The starting design is an antibody Fv that sits against a largely helical face of a chemosensory protein from Ditrysia.

Target sequence: MLAVCFLVYIVTPVLSDYYNPRYDDFDINPLIENDRILVSYSKCFLDQGPCTPEAKDFKKVIPEALESSCGKCSPKQKQLIKTVIRAIIAAHPYTWDQLVNKYDGEKKHRETFNKFLEEKDR

Starting design: VH: EVQLVQSGAEVKKPGSSVKVSCKASGYTFTRYDASWVRQAPGQGLEWMGVIYPRYGLINYAQKFQGRVTITADESTSTAYMELSSLRSEDTAVYYCARRAHQEDLSEHYWGQGTLVTVSS VL: NFMLTQPHSVSESPGKTVTISCTRSSGRKFSGTFQWYQQRPGSAPTTVIYEKSNRASGVPDRFSGSIDSSSNSASLTISGLKTEDEADYYCQSINLKSANWVFGGGTKLTVL

The two are predicted to dock like this:
Amino acid sequence: MLAVCFLVYIVTPVLSDYYNPRYDDFDINPLIENDRILVSYSKCFLDQGPCTPEAKDFKKVIPEALESSCGKCSPKQKQLIKTVIRAIIAAHPYTWDQLVNKYDGEKKHRETFNKFLEEKDR
Amino acid sequence: EVQLVQSGAEVKKPGSSVKVSCKASGYTFTRYDASWVRQAPGQGLEWMGVIYPRYGLINYAQKFQGRVTITADESTSTAYMELSSLRSEDTAVYYCARRAHQEDLSEHYWGQGTLVTVSS
Amino acid sequence: NFMLTQPHSVSESPGKTVTISCTRSSGRKFSGTFQWYQQRPGSAPTTVIYEKSNRASGVPDRFSGSIDSSSNSASLTISGLKTEDEADYYCQSINLKSANWVFGGGTKLTVL
Repeated sequence: MLAVCFLVYIVTPVLSDYYNPRYDDFDINPLIENDRILVSYSKCFLDQGPCTPEAKDFKKVIPEALESSCGKCSPKQKQLIKTVIRAIIAAHPYTWDQLVNKYDGEKKHRETFNKFLEEKDR
Repeated sequence: EVQLVQSGAEVKKPGSSVKVSCKASGYTFTRYDASWVRQAPGQGLEWMGVIYPRYGLINYAQKFQGRVTITADESTSTAYMELSSLRSEDTAVYYCARRAHQEDLSEHYWGQGTLVTVSS
Repeated sequence: NFMLTQPHSVSESPGKTVTISCTRSSGRKFSGTFQWYQQRPGSAPTTVIYEKSNRASGVPDRFSGSIDSSSNSASLTISGLKTEDEADYYCQSINLKSANWVFGGGTKLTVL
């Protein structure tokens, strides 16, 4: 019994408390190469259009990610999120303002969000 | 009424720097982008970069990376573009511009342009 | 990453219709946001079309913008052509991956 417990402890890896690692390799190319898809995701987040299953999952975590400054996002997830956000701001700045008003209407997170967005990826 | 008023024409020597200002009025400055576009004599429009003052986001065209600095002063509603290590091929009219948004029926606005002449 | 290609010049008679093309390089589908600018000699550019097909304020309805994603191109169409339409026309889009603006090379419209 003790030897089995010790072996289980030795072989168990340290688990990350990041969001689901399957999203580390989520393919954002459709969003950043296809304005229609980028707009469709944005409308989903604004309650102005239908959500794909993936967009619905992402929408659910927006408030927590904003509150923690993406504290539970893996380094790969942060890079993907920054790329998509930069694309929305560049192509659809009014839509981005609507997203900010919906999720951070009191502007509580403006400075930490700007810091997050300007971080160099490592 | 929306206006983008740029600083006056400048004559510069090769190797120096120029800083062009773009004063915005008639709208909430930080809510919109400020882009810089130049046009050499007889040539087309060339994008240099953009700042989104509300988000602190700045993007530079690769051609100008390392030579261009774009800034914004929220207190004066003014965008700036500084181009260093000037060459004769930098002789151009420099424009600031703000994009339209279809969602709020806002218009694109262009500054009047600033002629920068680089000569020895 | 991509280039926007326009014809160098087009000409047409008053009252006719002209179409100015803007083609994205590499054959990828063109579905991005785009604008059309007009520039008369000695003047700053002005916006004609923004975000694909929206006319800027004060632009006559004989100007229209469209996208043909099957041919990877955008078009500015001017019907009922007038001599005052003689100008340079630039298309512009955004590379969503880099967030950079991309201009076409410009098209000189001559009204004969």

Residues are numbered sequentially along each chain, not by an antibody scheme. In CDR-H2, heavy Tyr52, Tyr55 and Leu57 gather around the target's Ile89, while CDR-H3 reaches its Ala90, Ala91, Pro93 and Tyr94. Light Leu96 rests on a hydrophobic patch formed by target Ile32, Leu38 and Ala87. Nearby, light Arg28 and Lys52 form salt bridges with target Glu33 and Asp35, respectively. Every structure and binding outcome here comes from computation, not experiment.

Problem 1. What happens with asparagine in place of heavy Gly56, serine in place of heavy Asp104, lysine in place of light Arg28 and aspartate in place of light Leu96?

Solution. Predicted binding is weaker, so the start remains the working design. The variant cannot be placed reliably on the target, leaving its contacts unknown. A plausible culprit is light Asp96, which would bring a charge to the patch that leucine covers, but the trial does not isolate it.

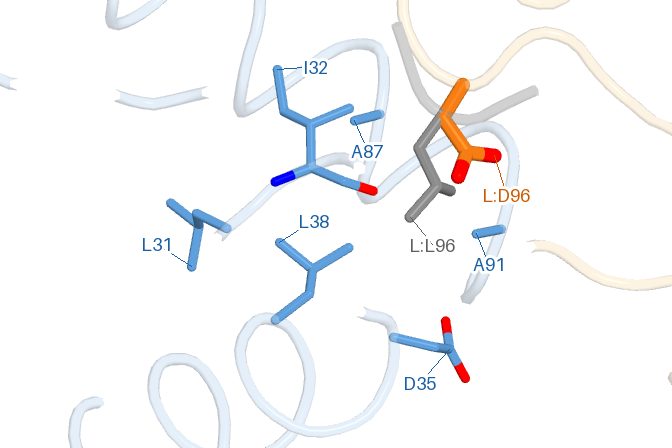
Aspartate (orange) in place of light Leu96 (gray), with target residues including Ile32, Leu38 and Ala87 in blue. Only one of the repeated predictions is pictured each time, with dashes for its possible hydrogen bonds; the text goes by what most predictions agree on, which may be fewer bonds.

Problem 2. How does threonine in place of light Ser31, in CDR-L1, fare?

Solution. Predicted binding is about the same, and the change is dropped. Either residue only grazes target Glu33, Asn34 and Asp35, so the added methyl group seems to find little to do.

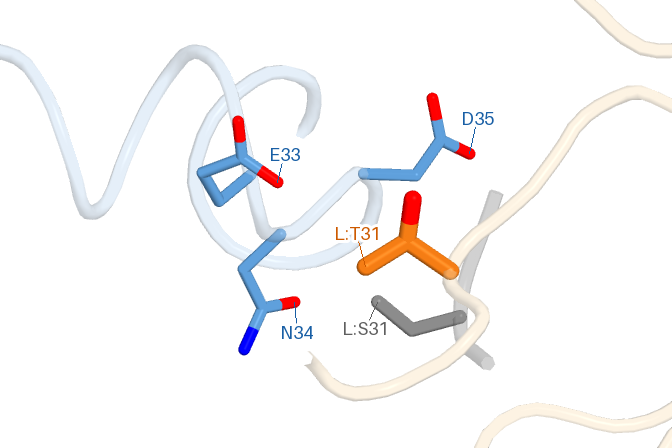
Threonine in place of light Ser31, with target Glu33, Asn34 and Asp35.

Problem 3. What does phenylalanine in place of light Trp101, in CDR-L3, do?

Solution. It outperforms the working design in silico and is kept. Tryptophan has no lasting contact with the target, whereas phenylalanine brushes Ala90. Meanwhile, heavy Glu74 loses its salt bridge to target Arg110, and heavy Arg99 its hydrogen bond to the backbone of target Ala91. The contacts do not explain the gain.

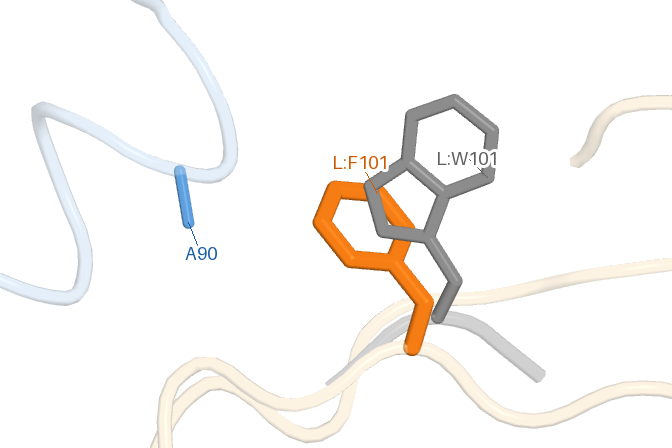
Phenylalanine in place of light Trp101, with target Ala90.

Problem 4. With light Phe101 present, what comes of threonine in place of light Ser31?

Solution. The two perform alike in silico, and serine stays. Serine now hydrogen-bonds to target Asn34 and the backbone of Asp35. Threonine keeps only the bond to Asn34, at no evident cost.

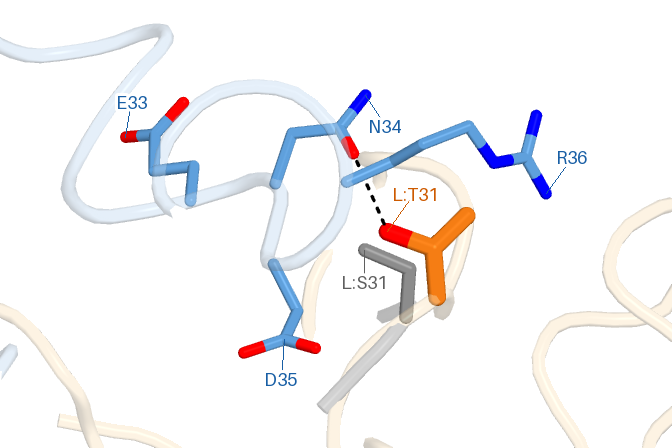
Threonine in place of light Ser31, with target Glu33 through Arg36.

Problem 5. What is the effect of proline in place of light Thr33, in CDR-L1?

Solution. The variant is predicted to bind better and becomes the working design. Threonine makes no consistent contact, but proline lies against target Ala91. Its nonpolar ring probably suits alanine's methyl group, and its restricted backbone may also steady the loop.

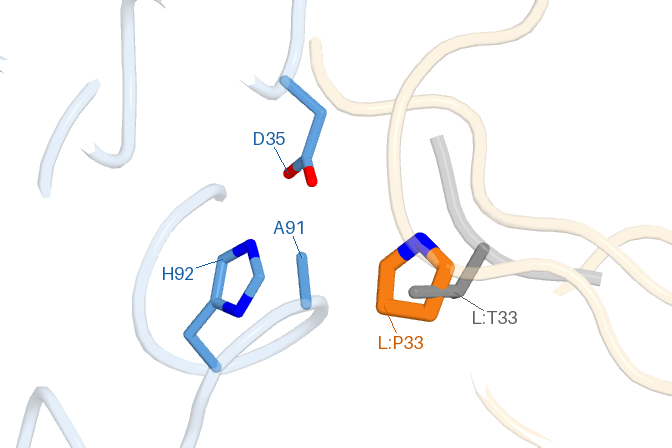
Proline in place of light Thr33, with target Asp35, Ala91 and His92.

Problem 6. How does the design respond to threonine in place of heavy Gln102, in CDR-H3?

Solution. Predicted binding hardly moves, and glutamine is retained. Neither side chain engages the target steadily, which likely explains the indifference.

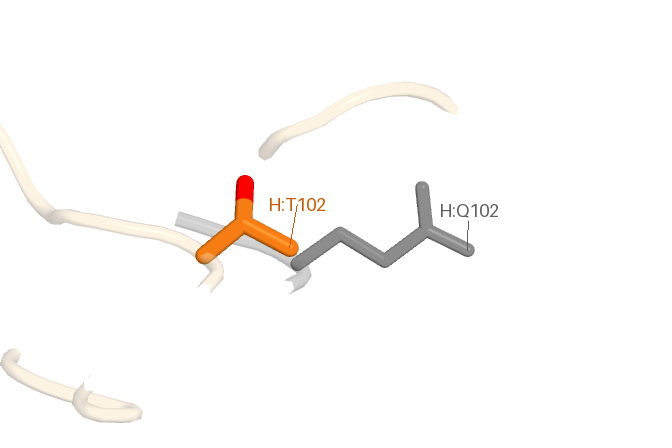
Threonine in place of heavy Gln102, with no target residue near enough to draw.

Problem 7. What follows from alanine in place of light Arg28, in CDR-L1?

Solution. The variant is predicted to bind about as well, so arginine stays. The salt bridge to target Glu33 gives way to simple packing against that residue. The charge pair appears dispensable, as is common when water competes for both partners.

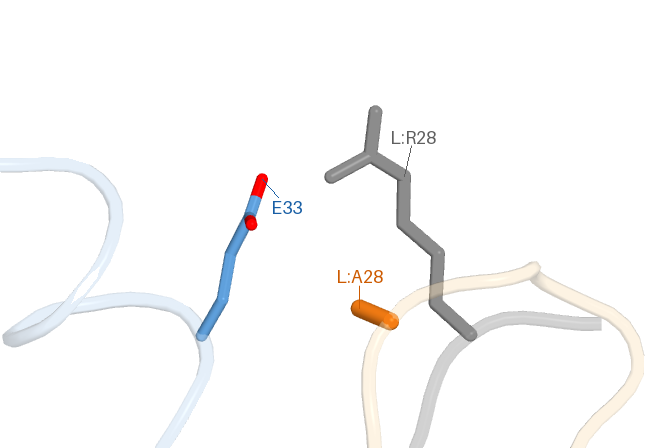
Alanine in place of light Arg28, with target Glu33.

Problem 8. What happens with isoleucine in place of both heavy Leu57 and light Leu96, serine in place of light Arg28 and alanine in place of light Pro33?

Solution. Predicted binding is far weaker, and the set is discarded. Heavy Ile57 still meets target Ile89 and Leu117, but light Ser28 lets go of target Glu33. Light Ala33 only skims target Ala91, where proline packs, and light Ile96 keeps target Ile32 and Ala87 but misses Leu38.

New heavy-chain hydrogen bonds to target Arg86 and Thr95 do not compensate. Since trial 7 tolerates losing the salt bridge, poorer packing at light 33 and 96 is the likelier cause.

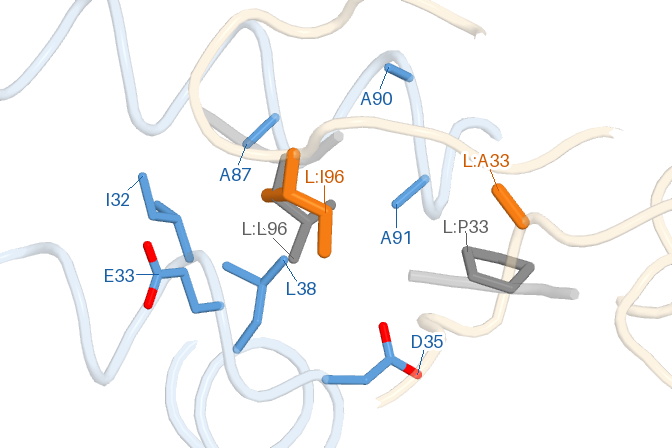
Isoleucine in place of light Leu96 and alanine in place of light Pro33, with target Ile32, Leu38, Ala87 and Ala91.

Problem 9. How does glutamate in place of heavy Asp104, in CDR-H3, compare?

Solution. It roughly matches the working design in silico and is not adopted. Aspartate leans on target Tyr94, while the longer glutamate finds no stable partner, suggesting that this contact contributes little.

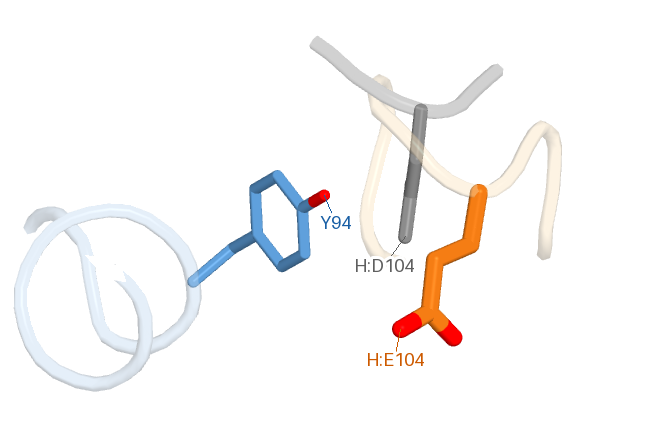
Glutamate in place of heavy Asp104, with target Tyr94.

Problem 10. What results from aspartate in place of heavy Arg54, leucine in place of heavy Tyr55, tyrosine in place of light Phe30 and isoleucine in place of light Leu96?

Solution. The combination underperforms in silico by a wide margin and is dropped. Heavy Arg54 bonds with target Asp97 and Asn101, whereas aspartate pairs with target Arg110. Heavy Leu55 trades tyrosine's contacts with target Val100 and Asn114 for Ile89, Phe113 and Leu117. Light Tyr30 settles against target Ile32 and Glu33, and the salt bridge to Glu33 passes from light Arg28 to Lys29.

Light Ile96 gains target Ala91 but loses Leu38 and Ala87. That echoes trial 8 and hints that isoleucine, branching nearer the backbone, fits this patch poorly, though any of the changes could share the blame.

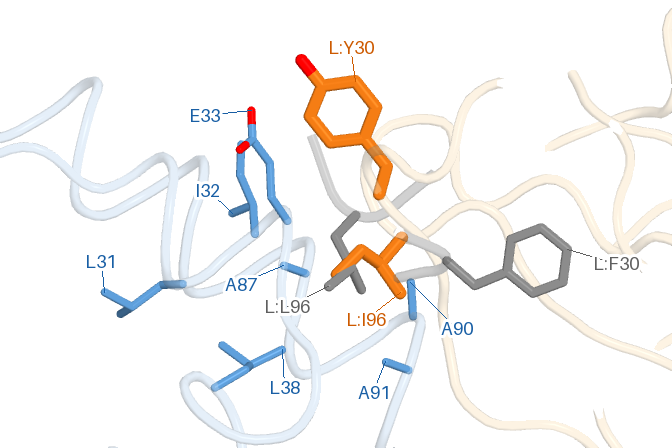
Isoleucine in place of light Leu96 and tyrosine in place of light Phe30, with target Ile32, Glu33, Leu38 and Ala87.

Problem 11. How does the design fare with leucine in place of heavy Pro53, phenylalanine in place of heavy Tyr55 and aspartate in place of both heavy Leu57 and light Leu96?

Solution. It is predicted to bind far worse, and the working design stands. No trustworthy arrangement of the complex emerges, so only the old contacts offer clues. Heavy Leu57 covers target Ile89 and Leu117, and light Leu96 covers target Ile32, Leu38 and Ala87. Burying carboxylates against such nonpolar surfaces is probably costly, although the other changes may also disturb CDR-H2.

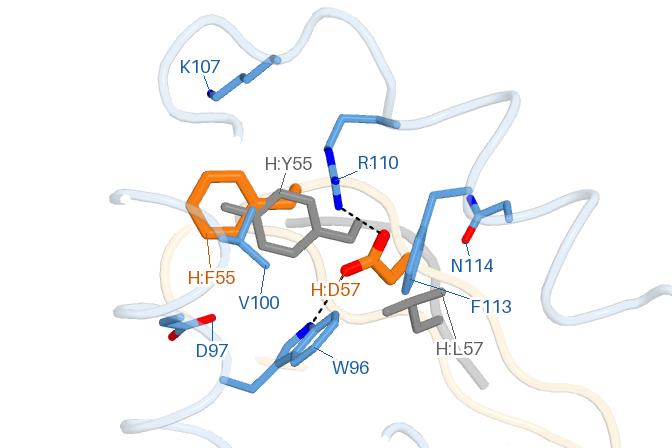
Phenylalanine in place of heavy Tyr55 and aspartate in place of heavy Leu57, with target Trp96, Val100, Phe113 and Asn114.

Problem 12. What comes of isoleucine in place of heavy Leu57, histidine in place of heavy Arg99, leucine in place of heavy Asp104 and arginine in place of light Gly32?

Solution. Predicted binding is much weaker, and none is kept. Heavy Arg99 hydrogen-bonds to the backbone of target Ile89 and Ala90 and lies along Pro93, while the shorter histidine holds none of these. Light Pro33 also slips off target Ala91, and light Leu96 off target Leu38.

Heavy Ile57 preserves leucine's contacts, heavy Leu104 adds target Pro93 to Tyr94, and light Arg32 gains a salt bridge to target Asp35. The losses apparently outweigh these gains, though no single change is isolated.

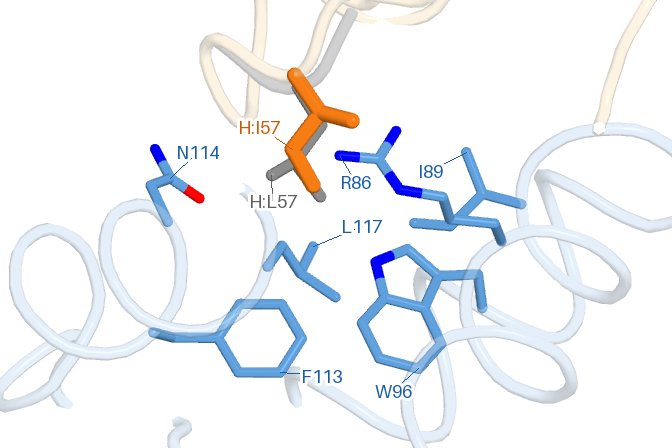
Isoleucine in place of heavy Leu57, with target Arg86, Ile89 and Leu117.

Problem 13. What does methionine in place of heavy Tyr52, in CDR-H2, do?

Solution. It underperforms in silico, so tyrosine remains. In the working design tyrosine rests against target Pro93, whereas methionine contacts Ile89. Aromatic rings often stack well on proline, and a flexible chain may be a poor substitute for that broad, rigid face.

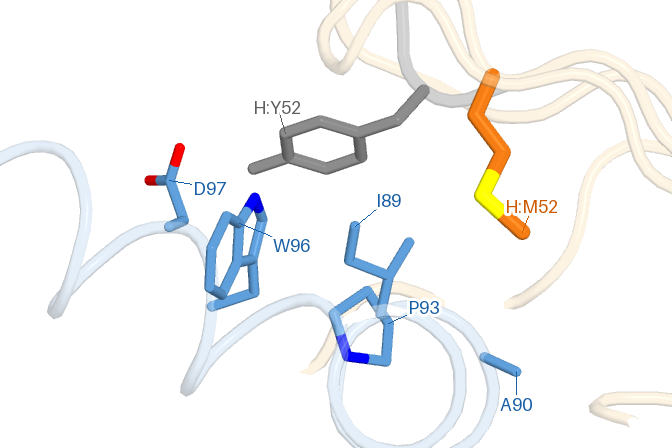
Methionine in place of heavy Tyr52, with target Ile89, Ala90 and Pro93.

Problem 14. What happens with serine in place of heavy Glu103, threonine in place of light Ser31, valine in place of light Ile94 and aspartate in place of light Asn95?

Solution. Predicted binding is stronger, and all four changes are kept. Light Thr31 hydrogen-bonds to target Asn34 and the backbone of Asp35, where serine rests against Glu33. Light Val94 maintains packing with target Ala90 and Ala91. Heavy Ser103 largely withdraws from target Tyr94, and light 95 has no steady partner either way.

Elsewhere, heavy Arg31 gains a salt bridge to target Asp97, heavy Tyr55 gains a hydrogen bond to target Trp96, and the backbone hydrogen bond to target Asn114 passes from heavy Tyr55 to Arg54. Light Thr31 alone is neutral in trials 2 and 4, so the credit stays with the group, which may reseat the interface.

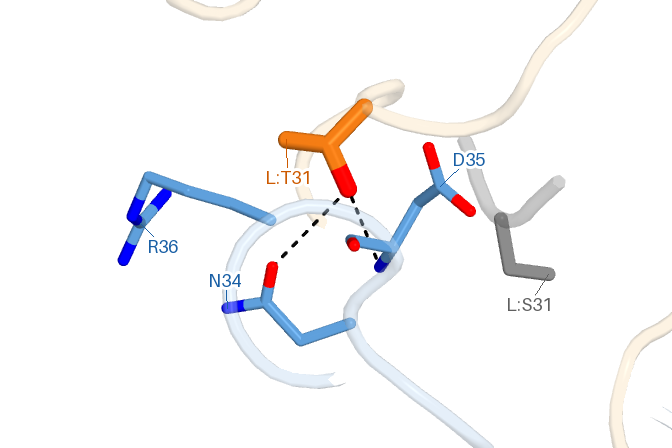
Threonine in place of light Ser31, with the old binder laid onto the new pose beside target Asn34, Asp35 and Arg36.

The design from trial 14 is the best overall and is predicted to bind far better than the start. It carries heavy Ser103 and light Thr31, Pro33, Val94, Asp95 and Phe101.

Final design: VH: EVQLVQSGAEVKKPGSSVKVSCKASGYTFTRYDASWVRQAPGQGLEWMGVIYPRYGLINYAQKFQGRVTITADESTSTAYMELSSLRSEDTAVYYCARRAHQSDLSEHYWGQGTLVTVSS VL: NFMLTQPHSVSESPGKTVTISCTRSSGRKFTGPFQWYQQRPGSAPTTVIYEKSNRASGVPDRFSGSIDSSSNSASLTISGLKTEDEADYYCQSVDLKSANFVFGGGTKLTVL

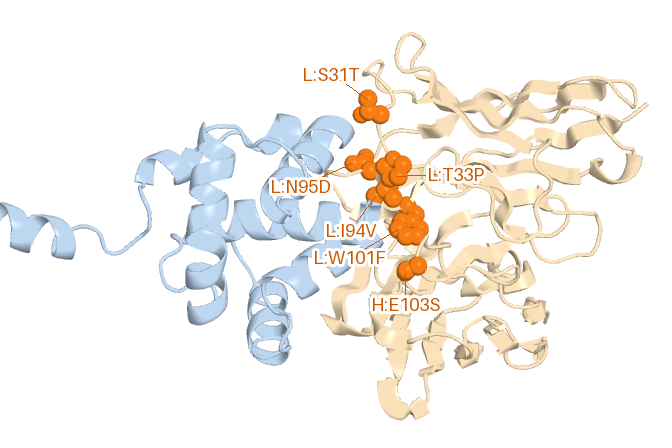
The final complex, with the target pale blue, the binder pale orange and side chains that differ from the start as orange spheres.

Against this target, the predictions favor closely fitted nonpolar packing supported by hydrogen bonds. On the light chain, that means leucine at 96 for target Ile32, Leu38 and Ala87, with proline at 33 and a branched hydrophobic residue at 94 around target Ala91. Phenylalanine is preferred to tryptophan at light 101.

On the heavy chain, they favor tyrosine over methionine at 52. The best design also keeps Tyr55 against target Ile89, Trp96, Phe113 and Leu117, an aliphatic side chain at 57, and Arg99 reaching the target backbone at Ala90. Support for these three, as for light Leu96, comes only from contacts and grouped changes.

Light 28 and heavy 102 and 104 tolerate the single changes tried. The predictions argue against combinations that put aspartate at heavy 57 or light 96, put isoleucine at light 96, or shorten heavy Arg99, and they suggest that extra polar contacts elsewhere do not make up for lost packing.